User: The target is an archaeal ArsR family transcriptional regulator, possibly just one domain of it.

Target sequence: MVPYDRCFRTLANPLRIRIIELLKKRPMAVGELSKQLNAERSKVSHALKKLKECNFVESERRGKYNIYSLTKSVLNDVKVKGNIFDVIKTHVEKYCKNKRRCRV

Starting minibinder: SIELIEIRKKVKKKFQEVYDLVEKRIKEAKNPEIKEEFKSLKDILIESYEENKNEPLEYLKHLYRILELFESLINDLHEKYKNQ

The predicted pose of the binder on its target:
């Protein structure tokens, strides 16, 4: 198994970074994300599943929609770093240093 | 568009620079575990570039930033291990 695991591979993807950037502003449903990203709902839904498996996002059901938001850990890192790429680097370094990778 | 062509060139050039850097670190590393960490970064770098190199402009801008992230991680790993 490689030292940098599935969750770093998940973050090394432009669509997924763009999702995180939008969710940094506020929580959103798949439909709203799809519209702002000009991406198919299925692509966005798949990306959100990957991000959720790696504990970058969480969801809450509100009526018939699931509302996605960044997890508390990611939000705290954003507060410290100020930009998403530095947050991603910090998050990866925290998980990868002890070889307990984003096991989730 | 001219902007799309320019960003594709910029991304390709950056990918080659980061690829050459990680290759250098792989060749330099004597400890098998350290060498394997750099090889892992190289594999993910290649996958990220190859899967996204033909995407539209805004995605390519993010791909460039991802390549910068790889460069930063490779440099940090090098600094960590040169003191061990």
């Amino acid at each position: 198994m490689v030292p940098y695991d599935r969750c770093f591979r998940t973050l090394a993807n432009p669509l997924r970074i763009r999702i995180i950037e939008l969710l940094k502003k506020r929580p959103m449903a798949v439909g709203e994300l799809s519209k702002q990203l000009n991406a198919e709902r299925s692509k966005v839904s798949h990306a959100l599943k990957k991000l959720k498996e790696c504990n970058f996002v969480e969801s809450e059901r509100r009526g018939k929609y699931n509302i996605y938001s960044l997890t508390k850990s990611v939000l705290n890192d954003v507060k410290v770093k100020g930009n998403i790429f530095d947050v991603i680097k910090t998050h990866v370094e925290k998980y990868c240093k002890n070889k307990r990778r984003c096991r989730v | 568009s001219i902007e799309l062509i320019e960003i594709r060139k910029k991304v390709k050039k950056k990918f080659q620079e980061v690829y050459d850097l990680v290759e250098k670190r792989i060749k330099e590393a004597k400890n098998p575990e350290i060498k394997e960490e750099f090889k892992s970064l190289k594999d993910i770098l290649i996958e990220s570039y190859e899967e996204n190199k033909n995407e539209p402009l805004e995605y390519l801008k993010h791909l460039y930033r991802i390549l910068e992230l790889f460069e930063s991680l490779i440099n940090d790993l090098h600094e960590k291990y040169k003191n061990q």

Reply: All structures and binding effects here are predictions from modelled interfaces, not measurements.

User: The binder's H62, on helix 3, touches the target's P14, I17, R18 and F85 and hydrogen-bonds to its E21. Does H62Y weaken or strengthen the predicted association?

Reply: It strengthens it greatly, and this mutant becomes the current lead. Y62 gives up F85 but keeps the other contacts, including the hydrogen bond. The larger ring probably covers this partly nonpolar patch better, while its hydroxyl suits E21.

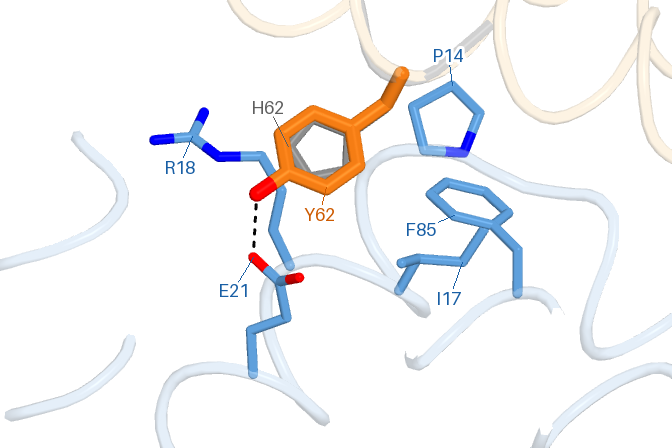
H62Y near the target's P14, I17, R18, E21 and F85, with the old side chain gray, the new one orange and target residues blue. Dashes in these pictures mark polar contacts in a single prediction; the text follows the consensus of the predictions, so the two can differ.

User: Next come E58I, Y59D and E79K together. E58 grazes the target's R18, Y59 lies against P14, L15 and R18 with a hydrogen bond to R18, and E79 has no lasting contact. Will the target be bound less tightly?

Reply: No, more tightly in the prediction, so all three join the current lead. I58 rests against R18, D59 touches P14 and forms a salt bridge with R18, and K79 stays clear. The binder's E55 also pairs with the target's K43, and Y62 regains F85, while a few contacts with the target's D5 and F8 disappear. Better charge matching is plausible, though this mutant alone cannot apportion credit.

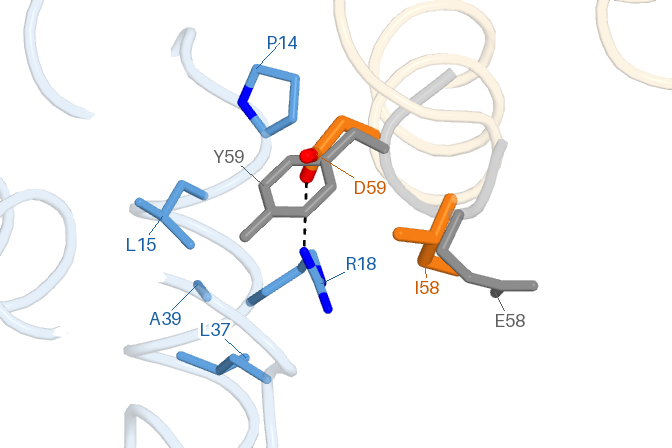
Y59D and E58I with the target's P14, L15 and R18.

User: The binder's L77 just brushes the target's C102. What happens to affinity with L77N?

Reply: Predicted affinity holds steady, and the current lead stands. N77 hydrogen-bonds to the target's Y4 and K97, but such bonds at an interface edge may merely replace bonds to water.

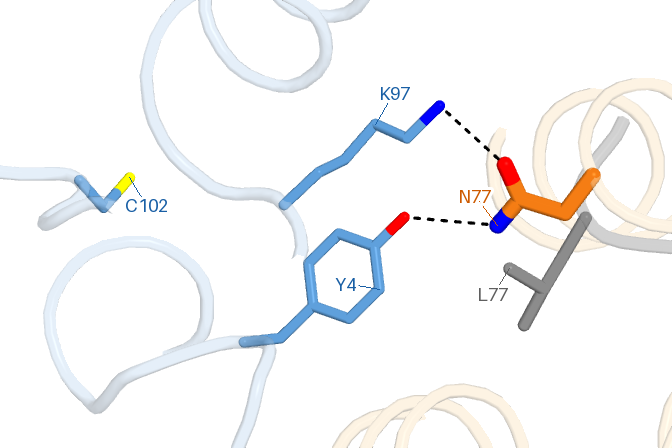
L77N with the target's Y4, K97 and C102.

User: D59 in the binder touches the target's P14 and pairs with R18. Does D59A weaken or strengthen the association?

Reply: It weakens it in the model, so D59 stays. Alanine hardly reaches P14 and cannot pair with R18, and the bridge from the binder's E55 to the target's K43 also goes. This basic region seems to favor acidic partners.

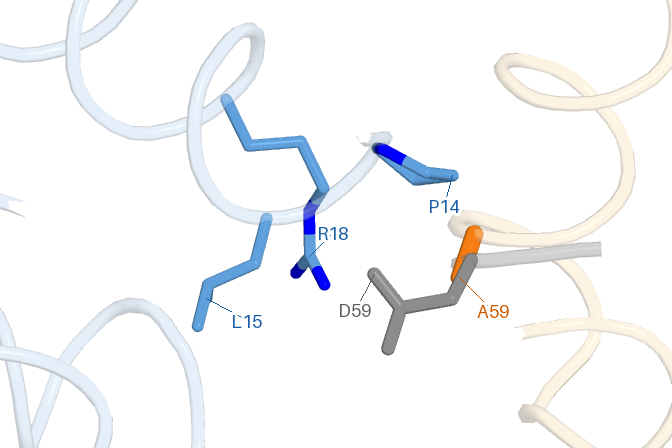
D59A with the target's P14, L15 and R18.

User: The binder's I66 nestles against the target's A12, N13, P14 and I17. Will the target be bound less tightly after I66S?

Reply: Yes, predicted binding is looser, and I66 is kept. Serine hydrogen-bonds to the backbone of the target's L11, but the binder shifts and loses some contact with R9, E21 and K89. A small polar group probably cannot fill the space that isoleucine occupies.

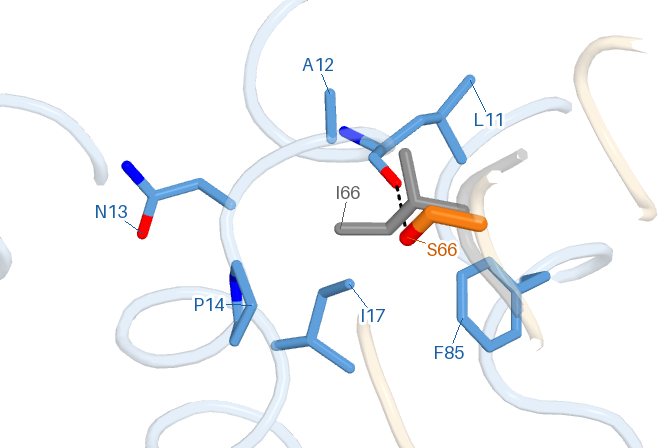
I66S with the target's L11, A12, N13, P14 and I17.

User: What happens to affinity when L77F replaces the binder leucine that skims the target's C102?

Reply: Computed affinity is about level, so the current lead is unchanged. F77 leans on the target's Y4, and the binder's L41 and L69 pick up F8. With asparagine and phenylalanine both neutral, position 77 appears tolerant.

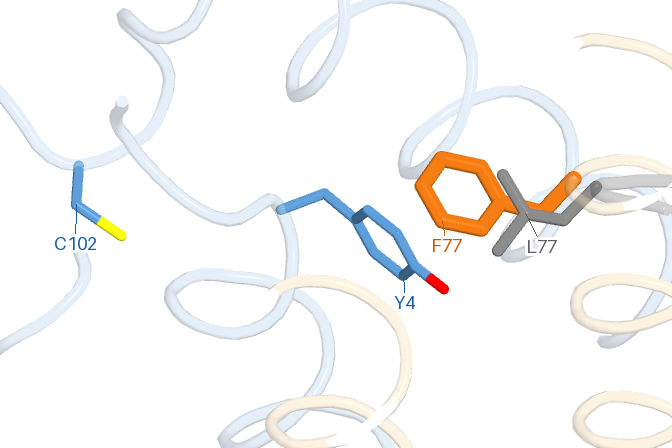
L77F with the target's Y4 and C102.

User: Take E33K, L63K and K80Q together. The binder's E33 and K80 have no stable contacts, and L63 only grazes the target's P14. Do they weaken or strengthen the association?

Reply: They are predicted to weaken it sharply, and none is kept. The new side chains make no additional contacts, but the binder's S48 loses its hydrogen bond to the target's A12 backbone, N52 leaves P14, and E55 leaves K43. Extra positive charge may suit this basic surface poorly, or K63 may disturb the binder's helix packing. No single replacement can be blamed.

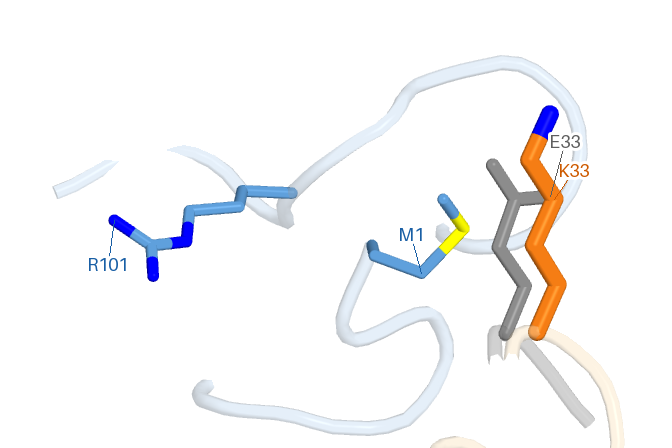
E33K with the target's M1 and R101.

User: Now N52W, D59Y and I66S. All three original residues touch the target's P14, with D59 also bridging to R18 and I66 meeting A12, N13 and I17. Will the target be bound less tightly?

Reply: Yes, far less tightly by prediction, and the mutant is dropped. Its placement on the target is too uncertain for contacts to be described. I66S is already unfavorable alone, and two added bulky rings may crowd P14.

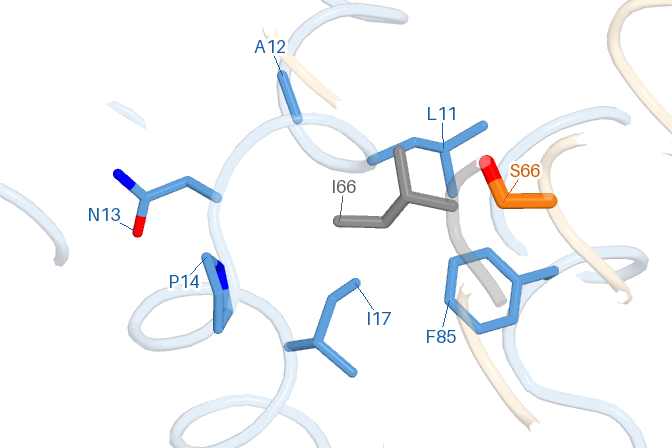
I66S, one of the three replacements, with the target's A12, N13, P14 and I17.

User: The binder's R65 lies against the target's F85. What happens to affinity with R65H?

Reply: Modelled affinity barely moves, and R65 remains. Histidine also rests on F85, suggesting that this contact needs some side-chain surface more than a positive charge.

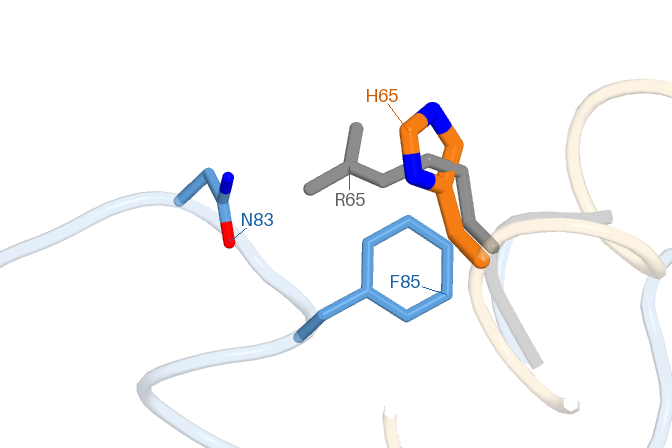
R65H with the target's N83 and F85.

User: Consider L41K, E55K and L63I. The binder's L41 grazes the target's F8, E55 pairs with K43 from a loop, and L63 grazes P14. Do they weaken or strengthen the association?

Reply: They weaken it greatly in the model, so the current lead stands. K41 forms a salt bridge with the target's D5 and I63 settles against P14, but K55 has no partner. Reversing the charge beside the target's K43 is a likely cost, although the three effects are not separated.

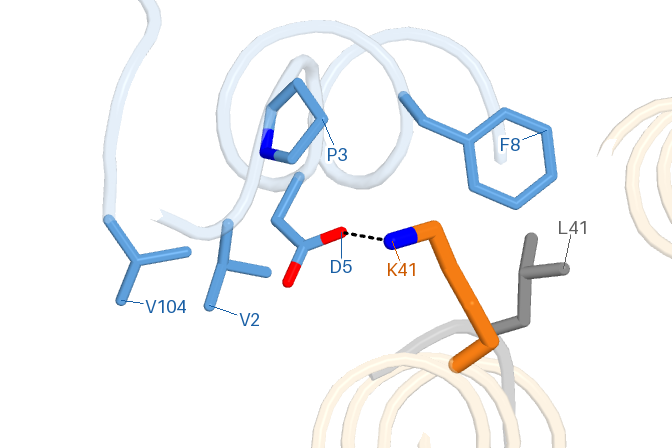
L41K with the target's V2, P3, D5 and F8.

User: The binder's K80 has no persistent contact with the target. Will the target be bound less tightly after K80L?

Reply: Yes, less tightly as computed, so K80 stays. Leucine makes no persistent contact either, and the contacts do not explain the decline.

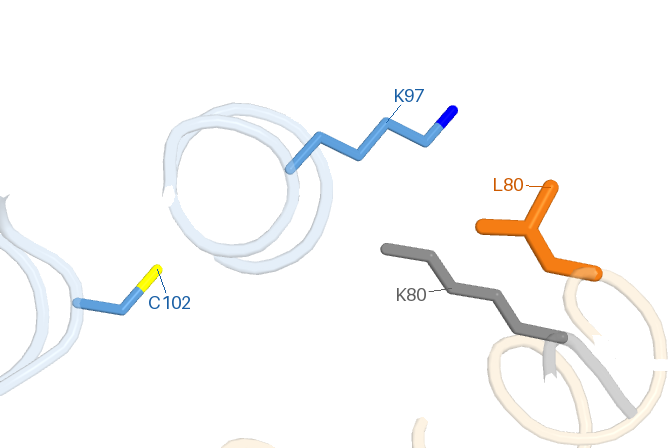
K80L with the target's K97 and C102.

User: D59Y on its own restores the starting tyrosine, replacing the aspartate that touches the target's P14 and pairs with R18. What happens to affinity?

Reply: Predicted affinity falls steeply, and D59 is retained. Y59 covers P14, L15 and R18 and hydrogen-bonds to R18, yet that salt bridge is gone, as is the one from the binder's E55 to the target's K43. Since alanine also does worse, charge seems to matter more here than contact area. This supports Y59D as a contributor to the earlier three-replacement gain.

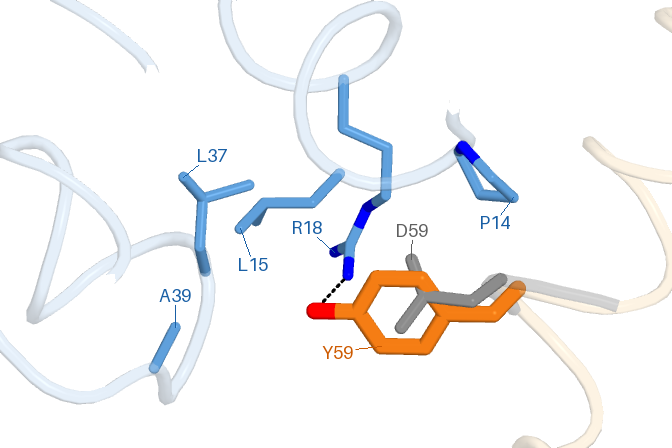
D59Y with the target's P14, L15 and R18.

User: Next are N52S, E55L and D76N. The binder's N52 touches the target's P14, E55 bridges to K43, and D76 bridges to K89 while sitting near the like-charged E93. Do they weaken or strengthen the association?

Reply: The predicted association is much weaker, and all three are left behind. S52 still touches P14 and N76 hydrogen-bonds to E93, but both salt bridges vanish. Losing them probably outweighs any relief of repulsion, though the individual shares are unknown.

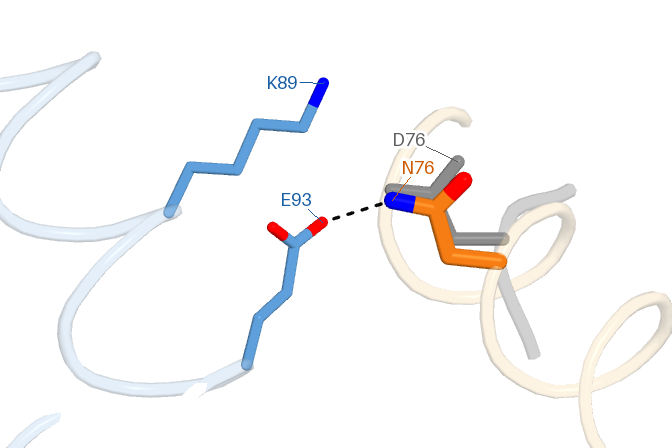
D76N with the target's K89 and E93.

User: The binder's E68 has no regular contact with the target. Will the target be bound less tightly after E68L?

Reply: No, about equally tightly in the model, and E68 stays. Leucine also stays clear of the target, so this position probably faces solvent.

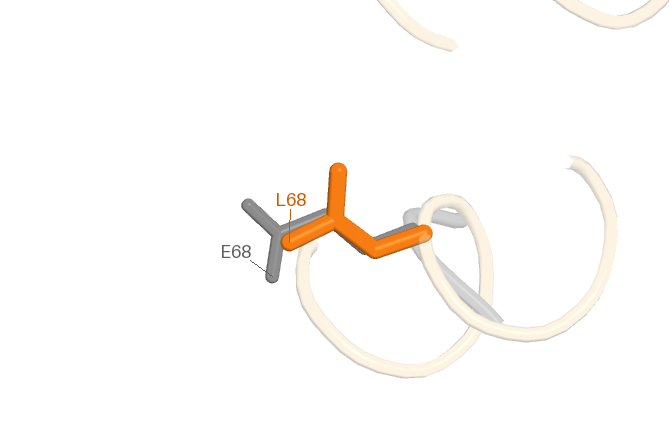
E68L, with no target residue near enough to be drawn.

User: E37, on the binder's helix 2, touches the target's R101 and C102 and hydrogen-bonds to the C102 backbone. What happens to affinity with E37V?

Reply: Computed affinity falls, so E37 is kept. Valine meets the target's Y4 instead, and the binder's L41 and L69 gain F8. These nonpolar contacts apparently cannot replace a long acidic side chain reaching the target's tail.

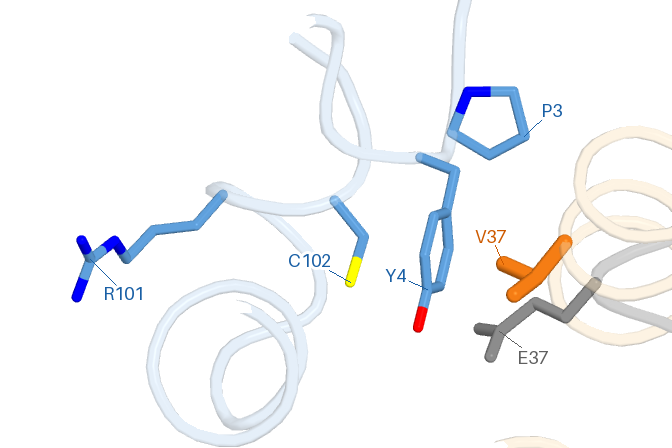
E37V with the target's Y4, R101 and C102.

User: Now I44Y, L73I and Y81V. The binder's I44 sits on the target's F8 and R9, L73 on F8, K89 and V92, and Y81 skims C102. Do they weaken or strengthen the association?

Reply: They weaken it severely by prediction, and none is adopted. Y44 keeps the same partners, I73 loses K89, and V81 has no lasting contact. A bulkier ring and a differently branched side chain may fit poorly around F8, but neither is tested alone.

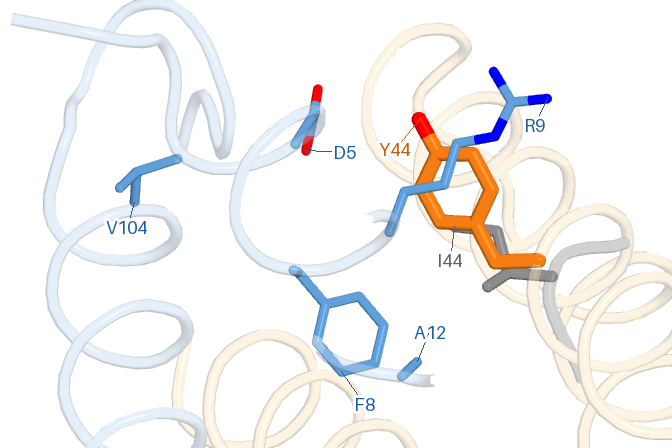
I44Y with the target's D5, F8, R9 and A12.

User: The binder's E33 makes no sustained contact. Will the target be bound less tightly after E33D?

Reply: No, predicted binding is much the same, and the current lead stands. D33 keeps the charge and likewise has no partner, so the shorter side chain probably changes little.

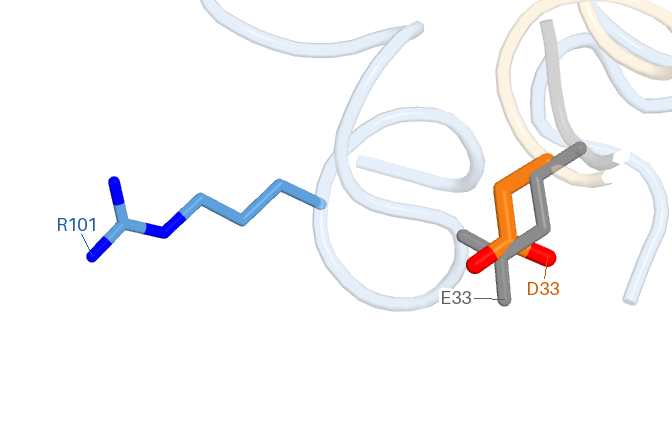
E33D with the target's R101.

User: The binder's Y81 only brushes the target's C102. What happens to affinity with Y81D?

Reply: Modelled affinity holds steady, and Y81 remains. Aspartate loses that faint contact, which suggests the ring contributes little.

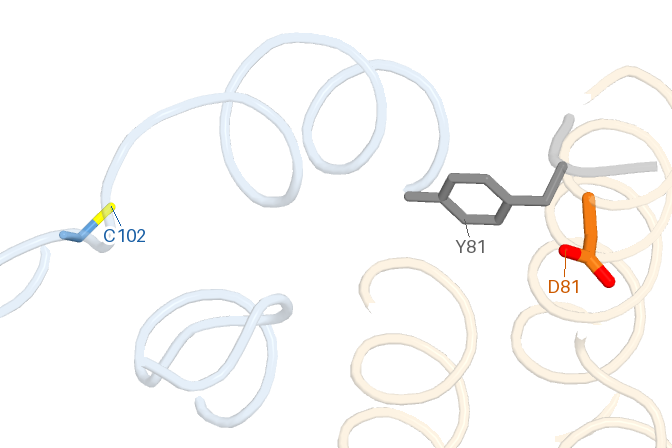
Y81D with the target's C102.

User: Which design is best overall, and what does this target want from a binder?

Reply: The best carries E58I, Y59D, H62Y and E79K. It is predicted to bind far better than the starting design, with a confidently modelled interface.

Final sequence: SIELIEIRKKVKKKFQEVYDLVEKRIKEAKNPEIKEEFKSLKDILIESYEENKNEPLIDLKYLYRILELFESLINDLHKKYKNQ

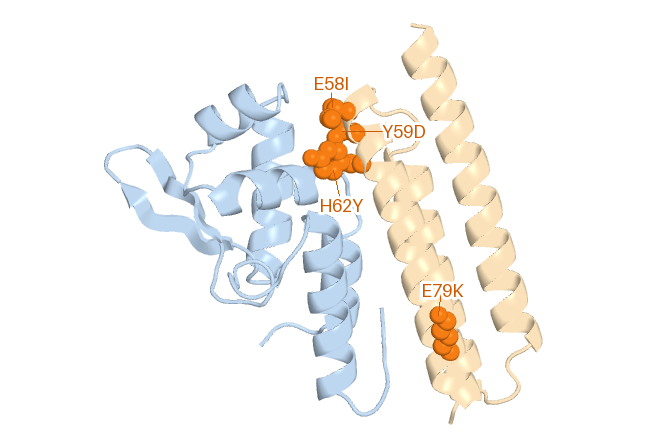
The final complex, with the target pale blue, the binder pale orange and side chains that differ from the start as orange spheres.

The predictions favor a snug nonpolar center on helices 2 and 3, bordered by acidic residues. Single replacements give the clearest support for tyrosine at binder position 62, spanning the target's P14, I17, R18 and E21, for aspartate at 59 facing R18, and for a sizeable nonpolar residue at 66 beside A12 and P14. They also favor glutamate at 37, reaching the target's R101 and C102.

Combined replacements suggest, less firmly, keeping E55 opposite the target's K43, D76 opposite K89, and the aliphatic I44 and L73 around F8. Binder positions 65, 68, 77 and 81 tolerate the single replacements tried, without gain.

The predictions argue against removing acids that face the target's lysines and arginines, putting a small polar residue at 66, or trading a salt bridge for a larger contact area. Even positions without contacts need care, since leucine at 80 lowers predicted affinity.